Side-chain replacements in an antibody Fv against a Roseivirga YceI-like protein

The starting design is an antibody Fv of 222 residues, modelled against strands and loops of the lipid/polyisoprenoid-binding YceI-like domain-containing protein from Roseivirga. Every structure here is predicted, and every binding outcome is inferred from those predictions, not measured.

Target sequence: MKSSNTSLKVILTLVMLSFAVSCGSGNSESSNSDRPFNPVGKWEYKVTTDVSYGEIDISKSGNTFKAVMTTEVFGTLDLMNLKIEENVLTADLDVGGTPAIIKCEFDGDDFTGAVVAGETTFPMVGQRAGD

Starting design: VH: EVQLQQSGPELVKPGASVKMSCKASGYTFTRHTMHWVKQKPGQGLEWIGYIDTDDGDTKYNEKFKGKATLTSDKSSSTAYMELSSLTSEDSAVYYCARGGGLDYWGQGTLVTVSA VL: DIVMTQSPATLSVTPGDRVSLSCRASQSVLIFLHWYRQKSHESPRLLIKYAKILESGIPSRFSGSGSGSDFTLSINSVEPEDVGVYYCQNSVNGRVTFGSGTKLEIK

Predicted complex (target, then binder):
């Protein structure tokens, strides 16, 4: 049978599924987003399902990014294996002994994202903290 | 101190509707969801749904879709639940409780549907 | 939907006893499990959050353990004021599920 675009469709499906799973309703209405993105700084977030608040503090150490997440219950969590590519942040977390991942999609001074632990997703929204 | 003050008991007829309130104090109302829980006399706890008090978004237990309607008013720090098309199965105490951890509870609103 | 199963349904004890109450989830809920006590004619009160974190103001005789699908609430030395119904609760993706409860009573 002709293969043509089977591999491409599978790749696009996996990519779209990855973004959908990681970002929830994460496709923001981007407009005027032609400026270079700089993730460094403090970001305030809300976990939308249980309305808990915290901060993500992104800094640059040498040539690599570092980030620390401050939570209401579990204190300060380091974002491990942190990758920031274009406007997407991914990292690993240890939440009270439970492995989790975080993925955030930034749009200017806002972001949408989620923390995923096992089969559980904690959707988040956030914005850059004021000075 | 965190307090959730619920409206008083309701005695209503089958087929009517009732709207009860839960007034929050002692914390920032928009930084916590408000959940509602049903408890029939002598029975366990049954989750109805929640409202995100910041943006008004809601989530319901499927059993209560069409039965319960959750709203809130930021300016008065008050959450509301309306129950429609009441039957004797709706006779219960209804609690509001704060956040997904349900760390603070109101005193409950007794609804009695007289058949 | 996640089903939370509590056992035993009723537990009759003598003051001073060490007791354990079981809560099992039909699928893993990781650490997202909470414990409440409801005394007669009162609202439920949060005792333990996230499986093992003691809520402020709750006596240290209460403790929680477990993760995944098997959880335990322990009372080191039961006091008469501990009479009531104990519920476990899971909150995942905004949904809340309660167990059927364990009634603790004094002999």
């Amino acid at each position: 049978m002709k293969s043509s675009n089977t591999s491409l469709k599978v790749i696009l499906t996996l990519v779209m599924l990855s973004f959908a799973v990681s970002c929830g309703s994460g496709n923001s209405e981007s407009s005027n987003s032609d400026r270079p993105f700089n993730p460094v700084g403090k970001w305030e977030y809300k976990v939308t399902t249980d309305v808990s608040y915290g901060e993500i503090d992104i800094s640059k150490s040498g040539n690599t990014f570092k980030a620390v997440m401050t939570t209401e219950v579990f204190g300060t969590l380091d974002l491990m294996n942190l990758k920031i590519e274009e406007n997407v942040l991914t990292a690993d977390l240890d939440v009270g002994g439970t492995p989790a991942i975080i993925k955030c999609e930034f749009d200017g001074d806002d972001f949408t994202g989620a923390v995923v632990a096992g089969e559980t997703t904690f959707p988040m929204v956030g914005q850059r903290a004021g000075d | 101190e965190v307090q959730l003050q619920q409206s008083g008991p309701e005695l209503v007829k089958p087929g009517a509707s009732v709207k009860m309130s839960c007034k929050a104090s002692g914390y920032t109302f928009t930084r916590h969801t408000m959940h509602w829980v049903k408890q029939k006399p002598g029975q366990g706890l049954e989750w109805i749904g929640y409202i995100d008090t910041d943006d008004g978004d809601t989530k319901y237990n499927e059993k209560f879709k069409g039965k319960a309607t959750l709203t809130s008013d930021k300016s008065s720090s008050t959450a509301y639940m309306e129950l429609s098309s009441l039957t004797s199965e709706d006779s219960a105490v209804y609690y509001c409780a704060r956040g997904g951890g349900l760390d603070y509870w109101g005193q409950g609103t007794l609804v009695t549907v007289s058949a | 939907d996640i089903v939370m199963t509590q056992s035993p349904a009723t537990l009759s004890v003598t003051p001073g006893d060490r007791v354990s109450l079981s809560c099992r989830a039909s699928q893993s809920v990781l650490i997202f499990l909470h414990w409440y006590r409801q005394k007669s004619h009162e609202s439920p009160r949060l005792l333990i959050k996230y499986a093992k974190i003691l809520e402020s103001g709750i006596p240290s005789r209460f403790s929680g353990s477990g993760s995944g699908s098997d959880f335990t609430l322990s009372i080191n030395s039961v006091e008469p004021e501990d009479v009531g119904v104990y519920y476990c609760q899971n909150s995942v993706n905004g949904r809340v599920t309660f167990g059927s409860g364990t009634k603790l009573e004094i002999k």

Binder residues carry H: for the heavy chain or L: for the light chain, and target residues have no prefix. Numbering runs sequentially along each chain and follows no antibody scheme.

In CDR-H1, H:Thr30 makes a backbone hydrogen bond to Tyr53, H:Arg31 lies against the same tyrosine, and H:Thr33 rests on Val51. In CDR-H2, H:Asp52 and H:Asp54 form salt bridges with Lys46. The light chain covers a more hydrophobic surface: L:Leu30 meets Thr98 and Ala117, L:Ile31 meets Phe74, L:Phe32 meets Phe122, and L:Tyr50 spans Val73 and Phe74. In CDR-L3, L:Val92 sits on Thr120 and L:Asn93 hydrogen-bonds to the backbone of Thr121. Each variant is made from, and compared with, the best design so far, called the parent sequence.

Variant 1. Two replacements go in together, H:His32 to Lys in CDR-H1 and H:Asp57 to Glu in CDR-H2. The histidine only grazes Val51, and the aspartate has no lasting contact with the target. This variant is predicted to bind better, and it becomes the parent sequence. H:Lys32 forms a salt bridge with Glu72, while H:Glu57 just brushes Lys9. The new charge pair is a plausible source of the gain, but neither replacement is tested alone, so the credit cannot be assigned.

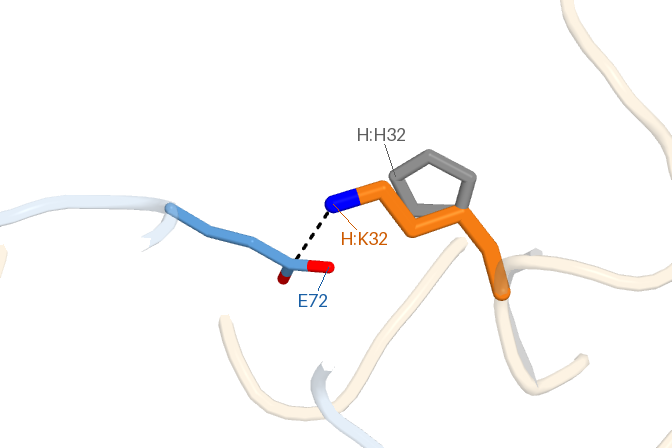
H:His32 to Lys beside Glu72, with the old binder laid onto the new pose, the old side chain in gray, the new one in orange and the target residue in blue. These views use one predicted model apiece and draw its polar contacts as dashes; the text counts only contacts that most of the models share.

Variant 2. L:Val92 to Leu lengthens a CDR-L3 side chain that, in the parent sequence, touches Thr120 only lightly. Modelled binding rises, and the leucine is carried forward. It packs against Phe122, and L:Leu30 also picks up that ring while leaving Ala117. On the heavy chain, H:Tyr50 gains contact with Val51 and H:Asp52 gains a hydrogen bond to Tyr53. The extra carbon probably helps bury the aromatic ring, although the wider adjustments may contribute.

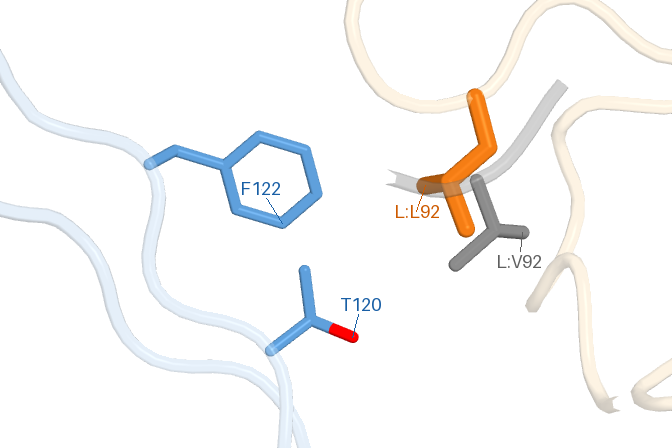
L:Val92 to Leu, with Thr120 and Phe122.

Variant 3. H:Thr33 to Ala trims the CDR-H1 residue resting on Val51. Predicted binding strength is higher than for the parent sequence, so the alanine stays. It still contacts Val51, while the hydrogen bond from H:Asp52 to Tyr53 and a backbone hydrogen bond between L:Asn93 and Asp50 both disappear. A small nonpolar group may suit the valine better than threonine does, but the contacts themselves do not explain the gain.

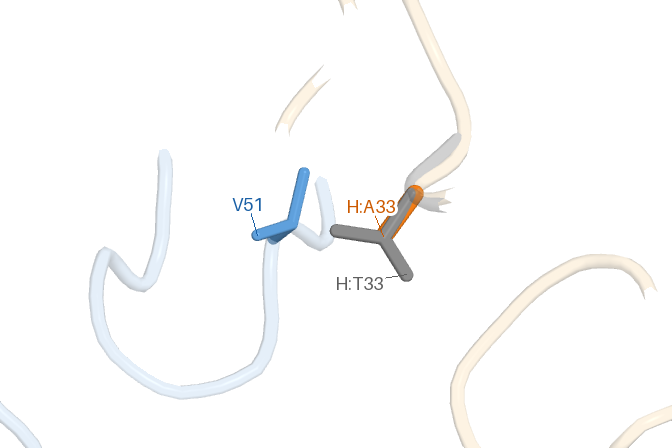
H:Thr33 to Ala beside Val51, with the old binder overlaid on the new pose.

Variant 4. L:Ile31 to Phe puts a ring in CDR-L1 where isoleucine lies against Phe74 and Val95. The computed effect on binding is neutral, and the parent sequence stands. Phenylalanine keeps both contacts and adds Thr98. The site appears to have room for a larger hydrophobic group without rewarding it.

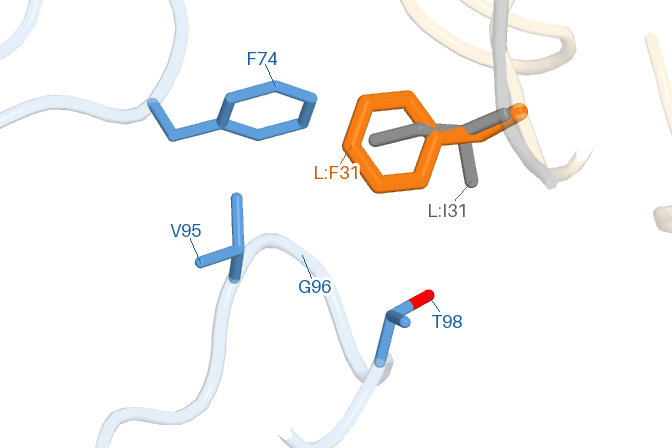
L:Ile31 to Phe, with Phe74, Val95, Gly96 and Thr98.

Variant 5. L:Leu30 to Phe enlarges the neighbouring CDR-L1 residue, which leans on Phe122. This variant is predicted to bind far worse and is set aside. The new ring reaches Val95, Thr98 and Ala117 as well as Phe122. However, L:Tyr50 and L:Ile53 both lose Phe74, and L:Leu92 loses Phe122. The bulkier side chain may prop the light chain away from those rings, so that one residue gains contacts at the expense of the wider interface.

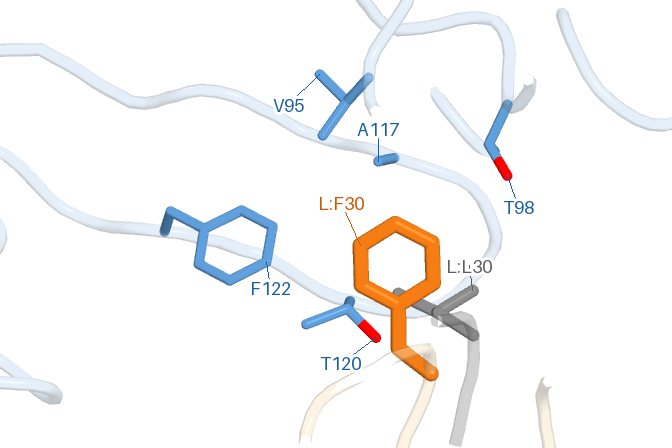
L:Leu30 to Phe, with Val95, Thr98, Ala117, Thr120 and Phe122.

Variant 6. H:Gly100 to Asn adds a side chain at a CDR-H3 position with no consistent target contact. Binding holds about steady in the model, and glycine is retained. The asparagine settles against Asp50. Any benefit from this polar contact may be offset by the cost of displacing water around the carboxylate.

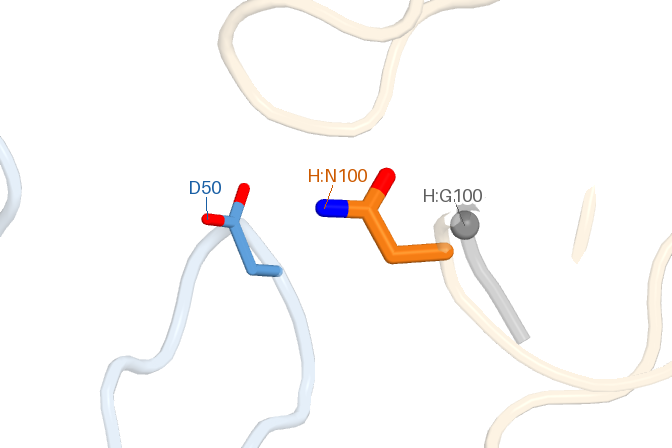
H:Gly100 to Asn, with Asp50.

Variant 7. H:Arg31 to Glu reverses the charge of the CDR-H1 residue lying against Tyr53. Predicted binding strength is far lower than for the parent sequence, which keeps its arginine. The glutamate contacts Asn5 instead of Tyr53. Arginine's long chain and flat, positive guanidinium group suit an aromatic ring, and losing that pairing is a likely cause. A negative charge in the loop that engages Glu72 may add to the penalty.

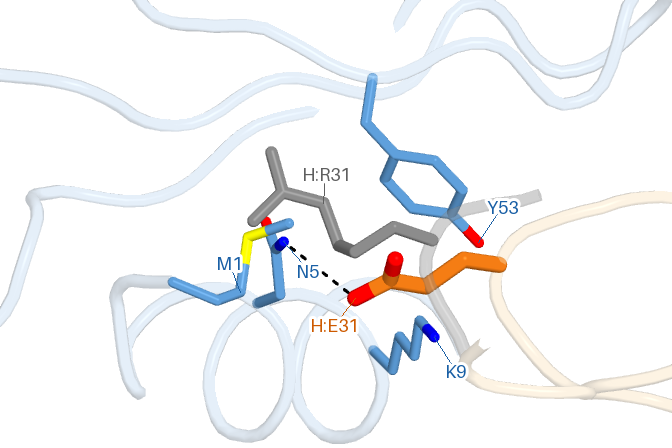
H:Arg31 to Glu, with Met1, Asn5, Lys9 and Tyr53.

Variant 8. L:Ile31 to Leu moves the branch point of the side chain touching Phe74 and Val95. The expected effect on binding is neutral, so isoleucine remains. Leucine holds on to Phe74 and trades Val95 for Gly96 and Thr98. Covering Phe74 may matter more than which of these other residues is reached.

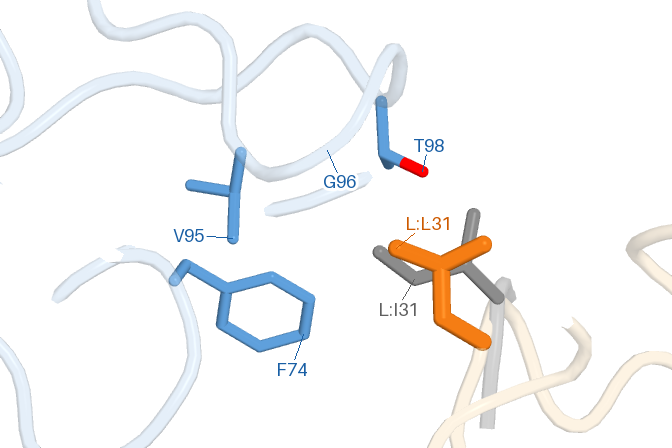
L:Ile31 to Leu, with Phe74, Val95, Gly96 and Thr98.

Variant 9. L:Ile31 to Met offers an unbranched, flexible side chain at the same contact with Phe74 and Val95. This variant is predicted to bind about as well as the parent sequence and is not adopted. Methionine touches the same residues as isoleucine. Taken with phenylalanine and leucine, it suggests that this position accepts hydrophobic groups of quite different shapes.

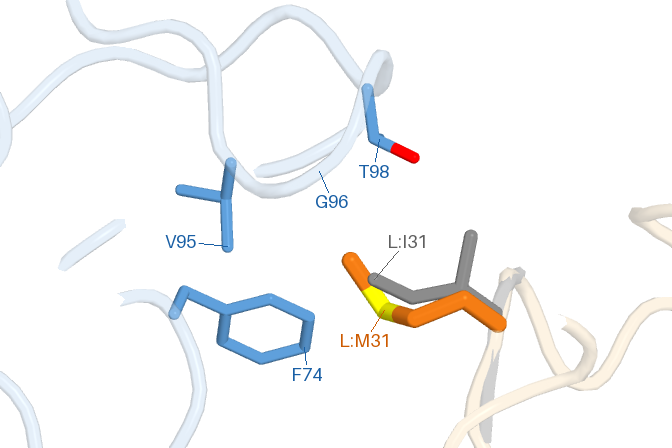
L:Ile31 to Met, with Phe74, Val95, Gly96 and Thr98.

Variant 10. L:Tyr50 to Phe removes the hydroxyl from the CDR-L2 ring spanning Val73 and Phe74. Modelled binding hardly moves, and tyrosine stays. Phenylalanine covers the same pair, which implies that the ring supplies the contact and the hydroxyl adds little.

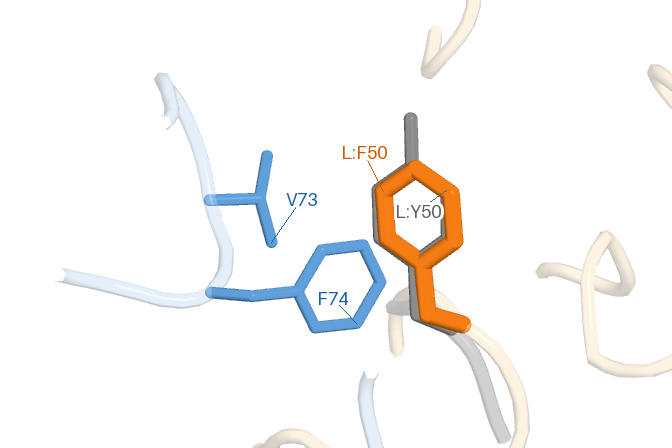
L:Tyr50 to Phe, with Val73 and Phe74.

Variant 11. L:Asn93 to Leu swaps an amide for a nonpolar group of similar size in CDR-L3. In the parent sequence, the asparagine only skims Thr49, Asp50, Thr120, Thr121 and Phe122. Computed binding strength is higher, and this variant becomes the parent sequence. Leucine fits against Thr49, Thr120 and Phe122. It probably matches the threonine methyl groups and the aromatic ring better than a loosely held polar group does.

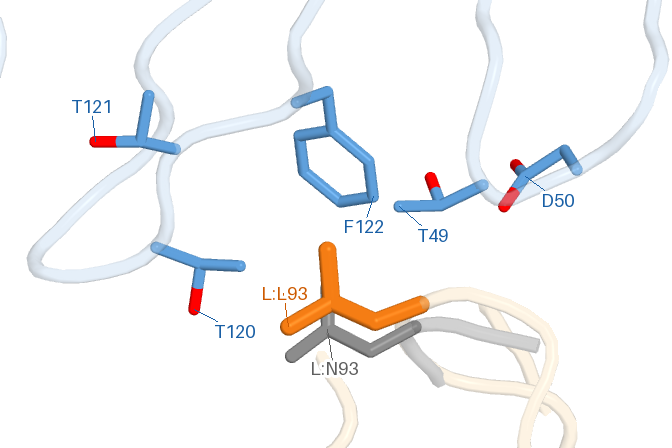
L:Asn93 to Leu, with Thr49, Asp50, Thr120, Thr121 and Phe122.

Variant 12. L:Tyr50 to Phe is repeated with L:Leu93 in place, the tyrosine still lying across Val73 and Phe74. The predicted effect is again neutral, and the parent sequence is unchanged. Both ring contacts persist, though L:Ile31 loses touch with Gly96. The hydroxyl looks dispensable in this background too.

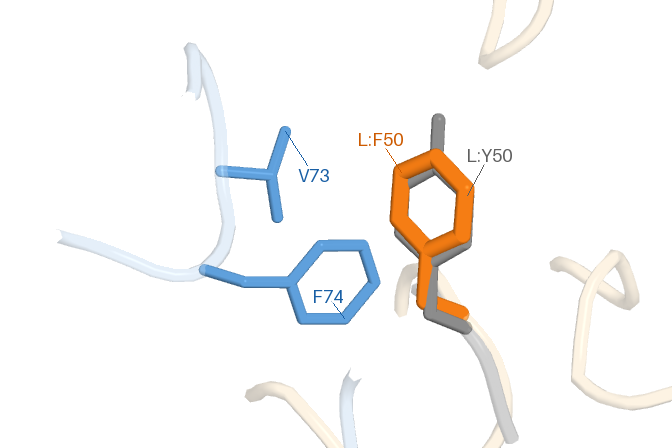
L:Tyr50 to Phe, shown beside Val73 and Phe74.

Variant 13. H:Asp55 to Glu extends an acidic CDR-H2 side chain that only just reaches Lys46. This variant is expected to bind about the same, so aspartate is kept. The glutamate does form a salt bridge with Lys46. That lysine already pairs with H:Asp52, so another partner may add too little to pay for ordering a longer side chain.

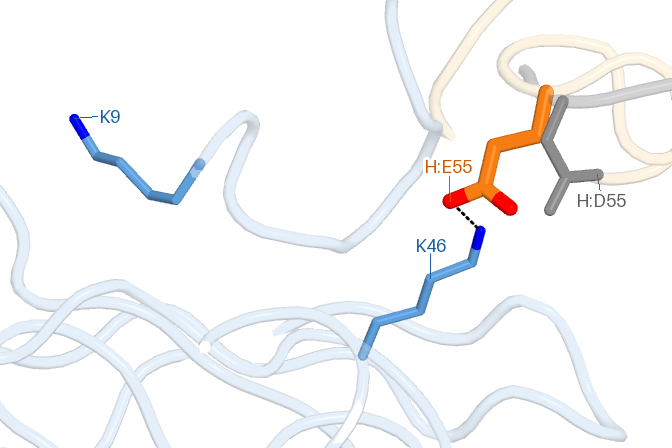
H:Asp55 to Glu, with Lys9 and Lys46.

Variant 14. L:Leu93 to Asp places a carboxylate where leucine meets Thr49, Thr120 and Phe122. Predicted binding drops, and leucine is retained. Aspartate makes only glancing contact with Thr49, Thr120 and Thr121 and no longer reaches Phe122. L:Leu30 gains Ala117 and L:Leu92 gains Thr120, but these do not make up the difference. As with asparagine, a polar group seems less suited to this patch than leucine, and the charge may be unwelcome near Asp50.

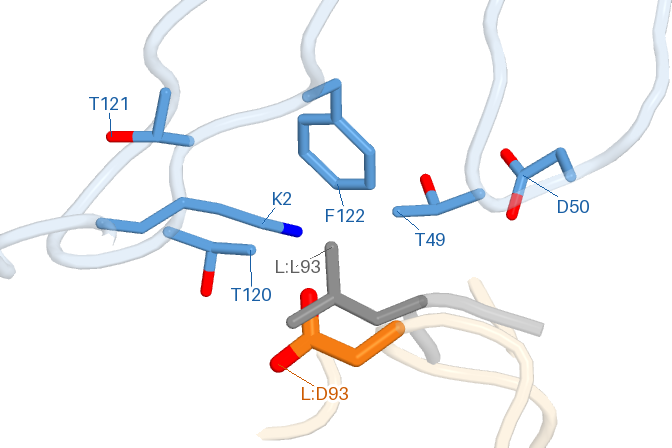
L:Leu93 to Asp, with Thr49, Asp50, Thr120, Thr121 and Phe122.

The best design overall is variant 11, which is predicted to bind far better than the starting design and has a confidently modelled interface. It carries H:His32 to Lys, H:Thr33 to Ala, H:Asp57 to Glu, L:Val92 to Leu and L:Asn93 to Leu.

Final design: VH: EVQLQQSGPELVKPGASVKMSCKASGYTFTRKAMHWVKQKPGQGLEWIGYIDTDDGETKYNEKFKGKATLTSDKSSSTAYMELSSLTSEDSAVYYCARGGGLDYWGQGTLVTVSA VL: DIVMTQSPATLSVTPGDRVSLSCRASQSVLIFLHWYRQKSHESPRLLIKYAKILESGIPSRFSGSGSGSDFTLSINSVEPEDVGVYYCQNSLLGRVTFGSGTKLEIK

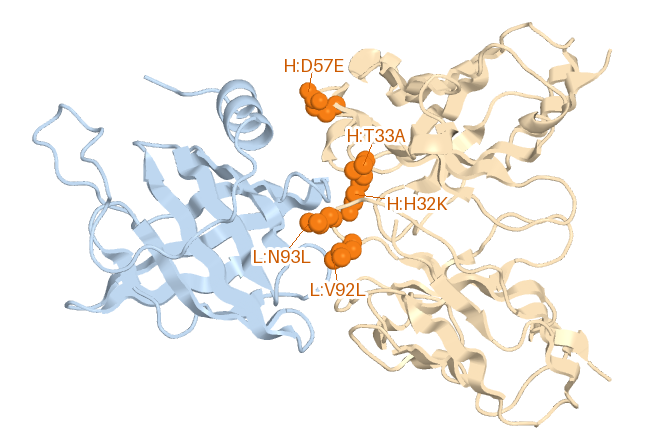
The whole final complex, with the target in pale blue, the binder in pale orange and the side chains that differ from the start as orange spheres.

Against this target, the predictions favor a light chain that covers Phe122 and Phe74 with nonpolar side chains of fitting size. L:Leu30, L:Phe32, L:Leu92 and L:Leu93 gather around Phe122, with leucine preferred over valine at L:92 and over asparagine or aspartate at L:93. Phe74 is met by L:Ile31, L:Tyr50 and L:Ile53. There is more latitude here: isoleucine, leucine, methionine and phenylalanine fare alike at L:31, as do tyrosine and phenylalanine at L:50.

On the heavy chain, the predictions favor H:Arg31 against Tyr53 and the small H:Ala33 against Val51. H:Tyr50 and H:Asp52 also touch Val51, and the loop at Thr49 and Asp50 is held by hydrogen bonds from H:Tyr50 and the backbone of L:Gly94. Charges are matched by H:Asp52 at Lys46 and H:Lys32 at Glu72, although the gain with that lysine is seen only alongside H:Glu57.

The replacements to avoid are phenylalanine at L:30 and glutamate at H:31, both with large predicted losses, and aspartate at L:93, with a smaller but clear one. An added contact is not enough in itself: asparagine at H:100 and glutamate at H:55 each make one and leave modelled binding about where it was.